Client: The target is a bacterial anti-sigma factor antagonist: MFTKEMKDDVTIIKINQDRLDAVVAPDLKTELLLSVDNGVTNVLIDLSAVNYADSSGLGALLFGLRQLKNLGGQLKLLGANNRVMSLIKIARLEKHLPNFEEKETALKSFHADV

The starting nanobody, numbered sequentially, is: QVQLVESGGGLVQAGGSLRLSCAASGSTFRIVKMGWYRQAPGKERELVAAINIIVGNTYYADSVKGRFTISRDNAKNTVYLQMNSLKPEDTAVYYCAAKLRDEDGRYWGQGTQVTVSS

In silico complex, binder last:
Amino acid sequence: MFTKEMKDDVTIIKINQDRLDAVVAPDLKTELLLSVDNGVTNVLIDLSAVNYADSSGLGALLFGLRQLKNLGGQLKLLGANNRVMSLIKIARLEKHLPNFEEKETALKSFHADV
Amino acid sequence: QVQLVESGGGLVQAGGSLRLSCAASGSTFRIVKMGWYRQAPGKERELVAAINIIVGNTYYADSVKGRFTISRDNAKNTVYLQMNSLKPEDTAVYYCAAKLRDEDGRYWGQGTQVTVSS
């Protein structure tokens, strides 16, 4: 369901499902809680394989964002398509869930500068 | 409001060590990250090291990895930068910075000069 790797103090969680929906959302929330409990503060969610998301999927992303912000951390998206980004824009969350097209650019954005 | 005061800068010979301190005061409970930036003459200010003061995760610029260590003392609201094996290219004004929860900007100290002679 998910592939995890760590690079440059960023935990990358790739969703290997076509849909980020009510079937996937509980498992994503659990994965994020486990990461937070292990001291992870910077998470990149790779949505490049995801073609569709619904409000349950968005809720899981917001859950992760809230958990990470409580620890001074960040959550960012990689490769979200136009359908997924439209859901985020309708919810007026595009500034809170920044989406990147390229992995290296996303990884660099986590450095504390900034 | 948060105020940051750096100390520990000075003149040191290459190969030597210095320890910088940054004490925070004011609404310090809102601070989530602290770090050190430096600015050499004619150059842009660059991040050197940072620490998440809640969980302890650290970041270092490649130019200082293995030589510099950032640490924290949350009881004193202070972070430290231990600088070892100093080189003339480390010469700069070093600035402490703090990032607060739910704010976009940073709070800056006034800076402390570090000069490394050959």

Consultant: All structures and binding changes here come from computer prediction, with nothing measured at the bench.

Client: Round 1 is N52T, in CDR2. What happens?

Consultant: It is predicted to be neutral. N52 hydrogen-bonds to the backbone of target L71, while the shorter threonine only grazes T41, L71 and G72. That bond seems dispensable. The starting sequence remains the working design.

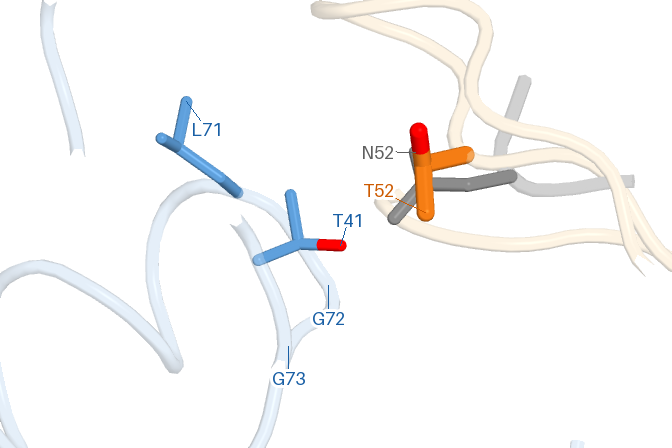
N52T beside target T41, L71 and G72, with the old side chain gray, the new one orange and target residues blue. The close-ups each come from a single predicted structure, whose polar contacts are dashed; the discussion ignores those that don't recur across predictions.

Client: Round 2 tries N52T+K99R.

Consultant: The pair is far superior by the score and becomes the working design. In CDR3, K99 has no stable contact, but arginine packs against the target's terminal V114 and hydrogen-bonds to its backbone, a bond binder R106 loses. Binder K33 and L47 also engage target D113. Since N52T alone is neutral, the gain points to arginine, probably through its longer reach and extra hydrogen-bond donors.

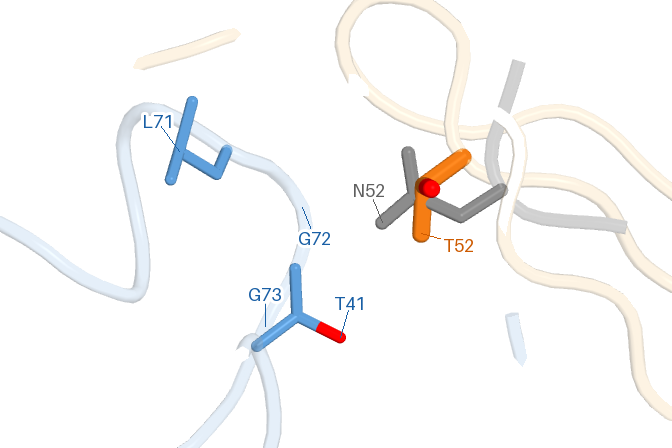
N52T with target T41, L71, G72 and G73.

Client: What about K33S+Y59D in round 3?

Consultant: It is predicted to be strongly deleterious, with no reliable binding pose. K33 in CDR1 lies against target G72 and V114 and bonds to the D113 backbone, while Y59 in CDR2 rests on target H111. Both replacements are shorter, so either could leave a gap.

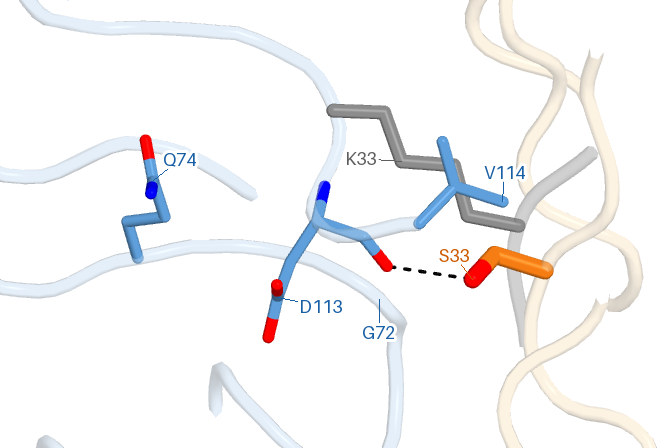
K33S with target G72, D113 and V114.

Client: Round 4 changes CDR3 with A97G+D102Y.

Consultant: This is far inferior by the score, and the complex becomes uncertain. A97 only brushes target V114, and D102 brushes R66 and N70, so lost contacts explain little. Glycine might loosen the loop, or tyrosine might fit poorly where an acid complements the target's arginine.

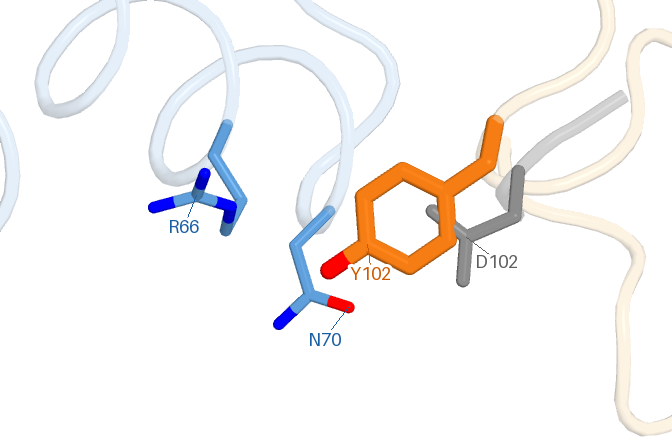
D102Y with target R66 and N70.

Client: And V32I+R99K in round 5?

Consultant: The prediction is strongly deleterious, without a dependable pose. Lysine removes the arginine holding target V114, while isoleucine adds bulk where V32, in CDR1, meets target N70 and G72. Their effects cannot be separated here.

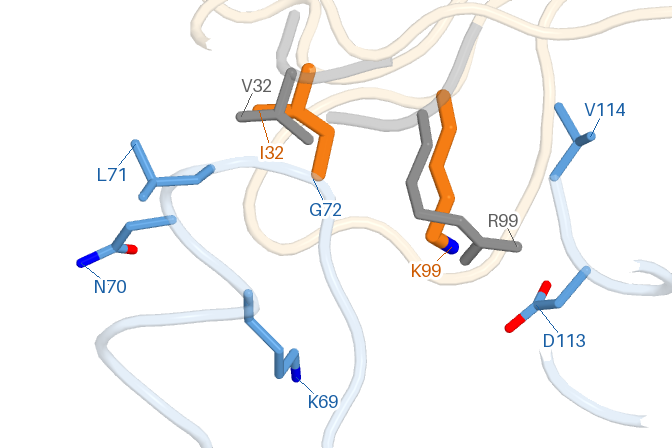
V32I+R99K with target N70, G72 and V114.

Client: Round 6 is V32T alone.

Consultant: It is far inferior by the score, and the binder has no convincing placement. Threonine nearly matches valine in shape but swaps a methyl for a hydroxyl. The surface at target N70 and G72 therefore seems to prefer a nonpolar partner.

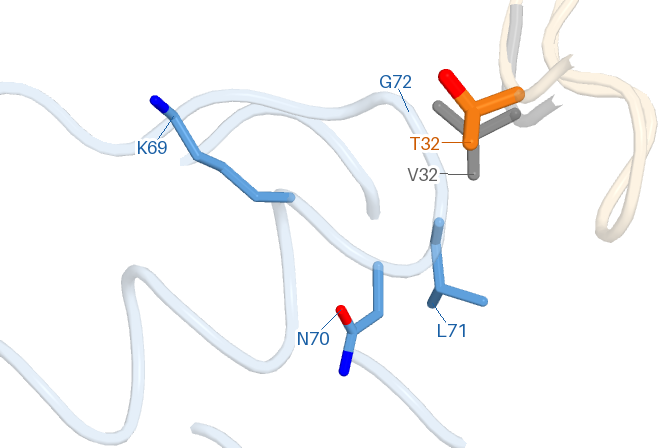
V32T with target K69, N70, L71 and G72.

Client: How does A97L+R101L fare in round 7?

Consultant: It is predicted to be highly beneficial and becomes the working design. Light touches turn into packing, L97 against target V114 and L101 against N70. Binder R99 gains a bond to the G72 backbone and R106 one to the V114 backbone, although K33 and R106 lose polar links to D113. Removing R101's charge near target R66 and K69 may ease repulsion, but this round cannot divide the credit.

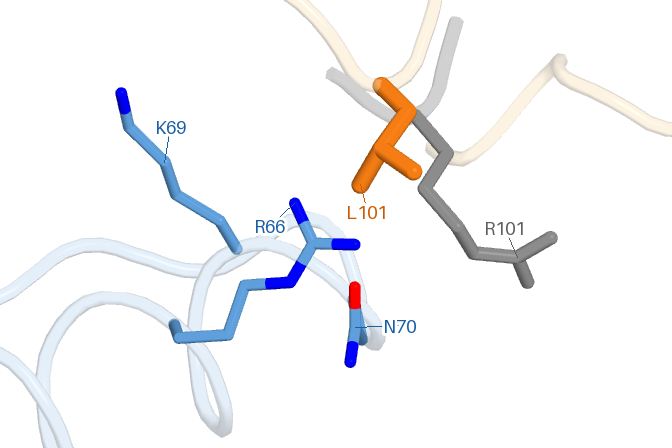
R101L with target R66, K69 and N70.

Client: Round 8 brings G35L+I54L.

Consultant: That is far inferior by the score. In CDR2, L54 rests on target L71 just as isoleucine does. In CDR1, G35 grazes target V114, whereas leucine grazes D113, and framework residues Y37 and L47 lose their respective contacts with V114 and D113. Added bulk may displace the target's tail, though I54L could contribute.

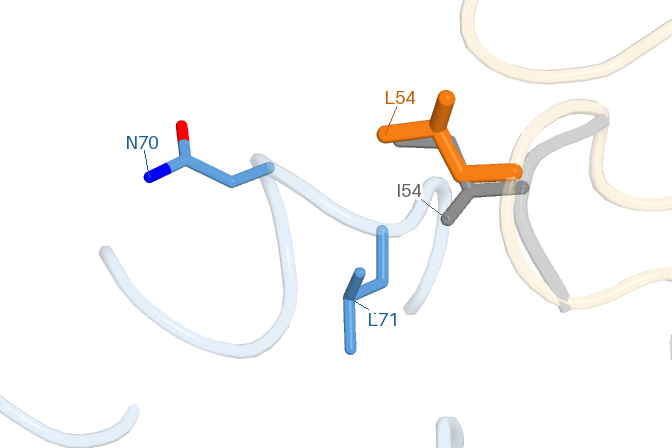
I54L with target N70 and L71.

Client: What does L97F+L101T do in round 9?

Consultant: It is predicted to be strongly deleterious. F97 loses leucine's contact with target V114, T101 only skims N70, and binder R99 loses its bond to G72. New hydrogen bonds elsewhere do not compensate. The ring may be too bulky, or the threonine too small and polar.

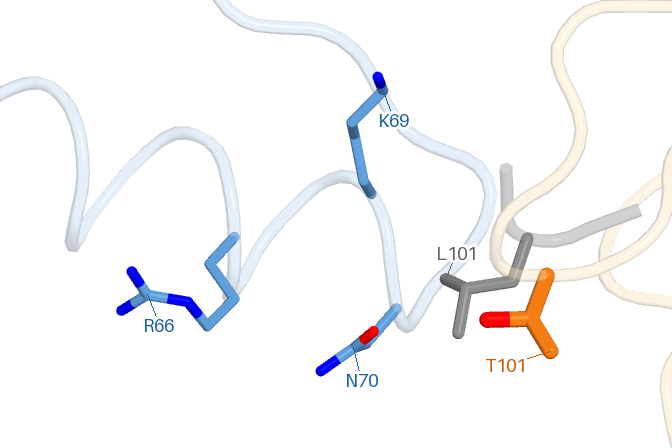
L101T with target R66, K69 and N70.

Client: Round 10 restores two starting residues, L97A+R99K.

Consultant: It is inferior by the score. Neither position keeps a stable target contact, so arginine's bonds to the G72 and V114 backbones disappear. Salt bridges form from binder D102 to target R66 and from binder R106 to target D113, but apparently cannot cover the loss.

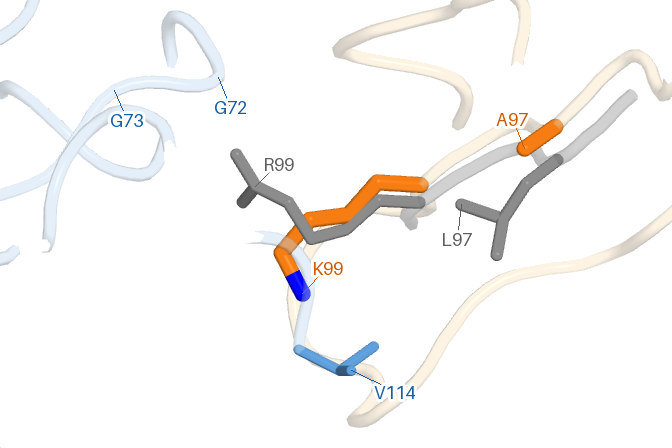
L97A+R99K with target G72, G73 and V114.

Client: And R99Y in round 11?

Consultant: A large deleterious effect is predicted. Tyrosine only brushes target K69 and V114, making neither of arginine's backbone bonds. Size alone seems insufficient, as the ring lacks arginine's charge and multiple donors.

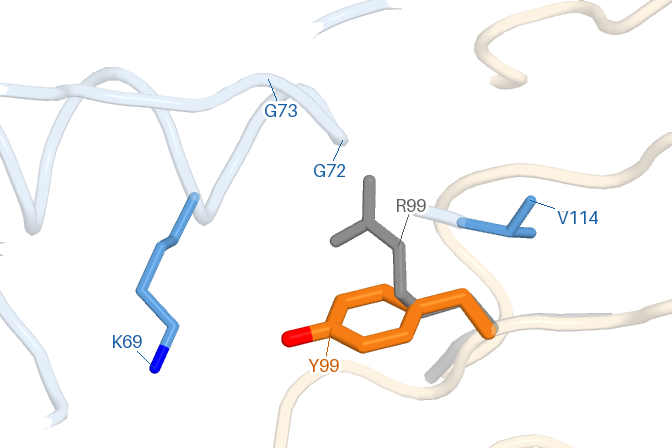
R99Y with target K69, G72, G73 and V114.

Client: Round 12 combines K33Q+R99M.

Consultant: It is far inferior by the score and yields no trustworthy pose. Both original residues pack against target V114, and both lose their positive charge. Methionine is long and flexible but cannot donate arginine's hydrogen bonds, a plausible cause, although K33Q may also matter.

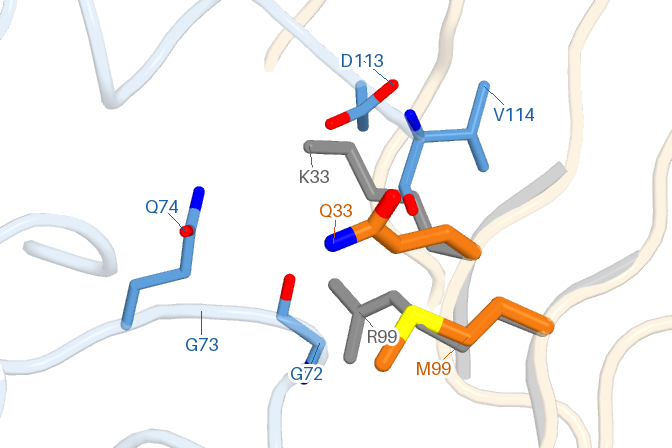
K33Q+R99M laid onto the earlier design's pose, with target G72, D113 and V114.

Client: What about F29P in round 13?

Consultant: It is predicted to be neutral, so the working design stays. Neither residue at this CDR1 position contacts the target consistently, which probably explains why such a drastic swap is tolerated.

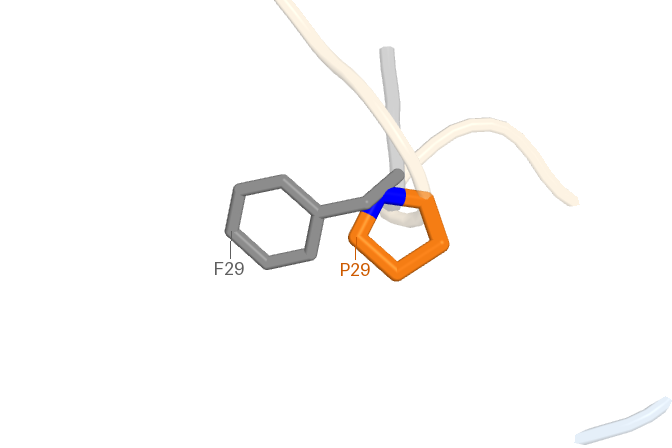
F29P, with no target residue close enough to be drawn.

Client: Round 14 is V32T+G105D.

Consultant: The pair is inferior by the score. Valine's packing on target G72 gives way to glancing contacts along K69 to G72, while position 105 in CDR3 makes no lasting contact either way. This agrees with round 6, though G105D's share is unknown.

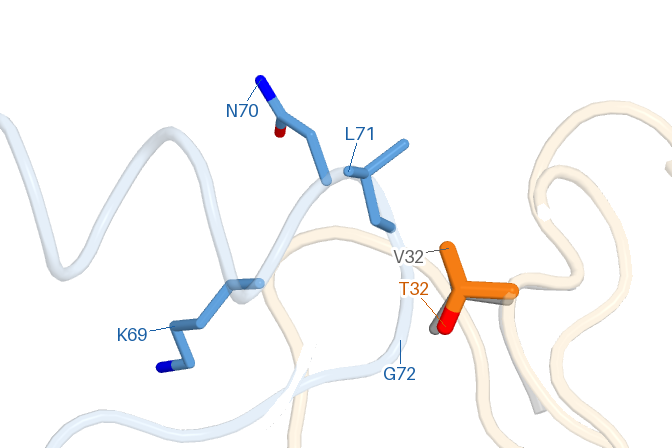
V32T with target K69, N70, L71 and G72.

Client: How about K33L+N57Q in round 15?

Consultant: It is predicted to be strongly deleterious. N57 in CDR2 hydrogen-bonds to target T41 and the G39 backbone, whereas the longer glutamine merely leans on T41. L33 keeps contact with target V114 and adds G72, but binder R99 loses its G72 bond and L97 leaves V114. Extra packing apparently cannot replace well-placed hydrogen bonds, though neither mutation is isolated.

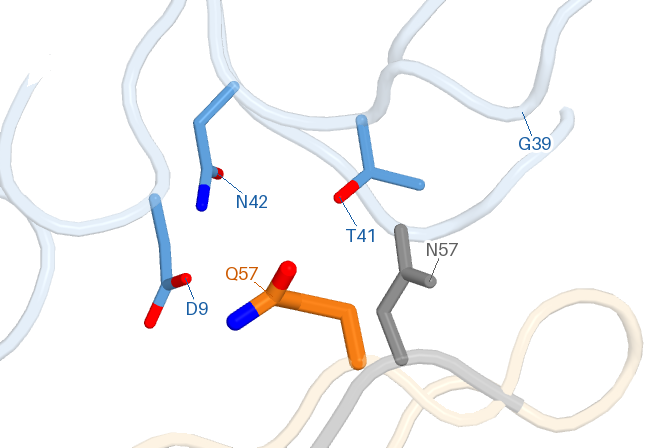
N57Q with target G39, T41 and N42.

Client: Round 16 tries G35R.

Consultant: It is far inferior by the score, with no credible pose. Glycine sits just beside target V114, and having no side chain probably leaves room for the tail that arginine would occupy.

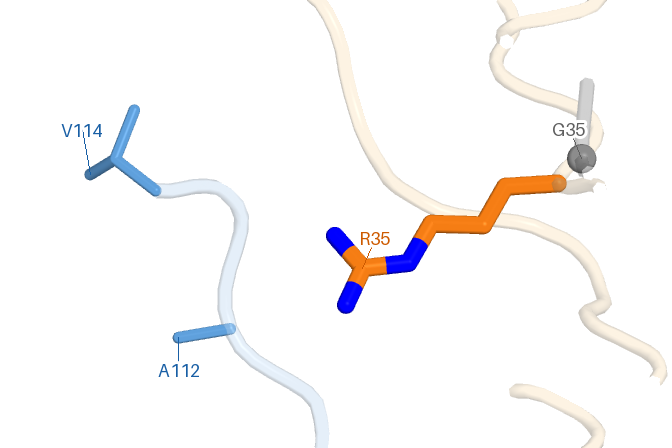
G35R with target A112 and V114.

Client: And G35I+R99N in round 17?

Consultant: The predicted effect is strongly deleterious, and the pose is unresolved. Isoleucine may crowd target V114, while asparagine is probably too short to link G72 and V114 as arginine does. Either could suffice.

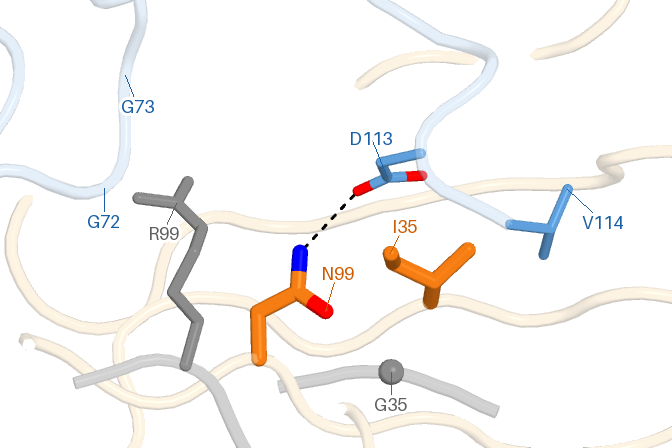
G35I+R99N with target G72, D113 and V114.

Client: Round 18 changes CDR2 with T52D+V55L.

Consultant: It is far inferior by the score, with no reliable arrangement of the complex. T52 lightly touches target T41, L71 and G72, and V55 nestles against G39, T41 and L71. Aspartate may put charge on an uncharged patch, or leucine may overfill it.

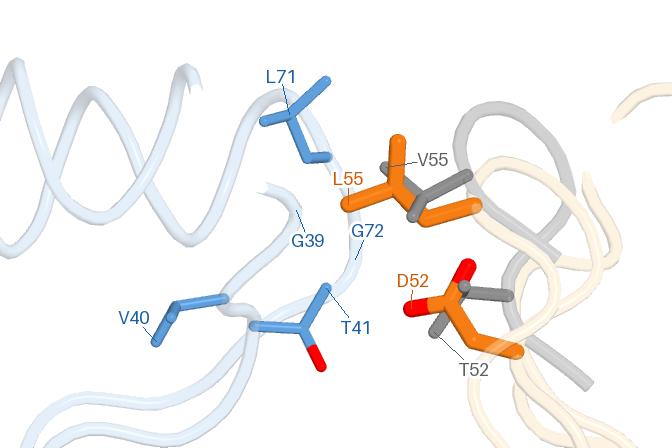
T52D+V55L with target G39, T41, L71 and G72.

Client: What does L97A alone do in round 19?

Consultant: It is predicted to be beneficial and becomes the working design. Alanine gives up most of the contact with target V114, while binder D102 gains a salt bridge to target R66, perhaps because CDR3 settles differently. This assigns round 7's gain to R101L and round 10's loss to R99K.

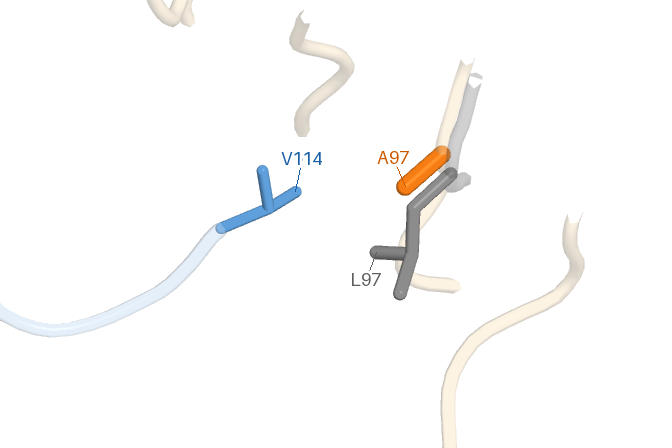
L97A with target V114.

Client: Which design is best overall?

Consultant: The one carrying N52T+K99R+R101L, which is far superior to the start by the score and has a confidently predicted interface: QVQLVESGGGLVQAGGSLRLSCAASGSTFRIVKMGWYRQAPGKERELVAAITIIVGNTYYADSVKGRFTISRDNAKNTVYLQMNSLKPEDTAVYYCAARLLDEDGRYWGQGTQVTVSS

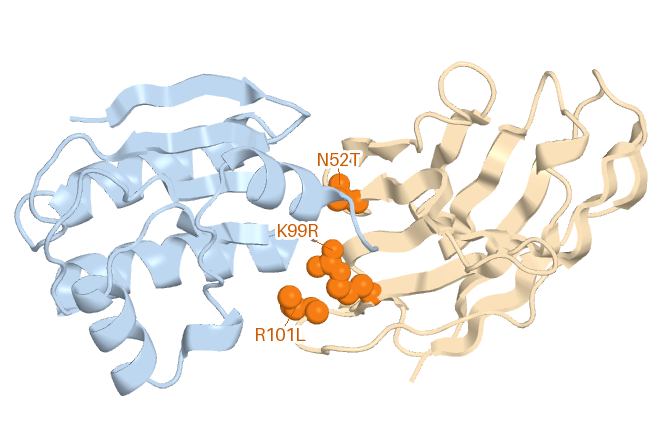
The whole final complex, target pale blue and binder pale orange, with side chains that differ from the start as orange spheres.

Client: So what does this target want from a binder?

Consultant: The predictions favor holding the target's tail and the G72 loop together. Arginine at binder position 99 bonds to both backbones, and no replacement tried matches it. Binder K33, Y37, L47 and R106 surround target V114 and D113, with Y59 on H111. Small residues at 35 and 97 seem to leave the tail room.

Near the target's positively charged helix, leucine is favored over arginine at 101, where it ends up against K69, and the acidic D102 pairs with R66. Nonpolar V32, I54 and V55 cover target G72, L71 and T41, while N57 supplies hydrogen bonds to G39 and T41.

The predictions argue against bulk at 35, a polar residue at 32 and losing R99. Support for keeping 33, 54, 55, 57, 59 and 102 is less direct, because they change only in pairs. Position 29 tolerates proline, and 52 accepts asparagine or threonine.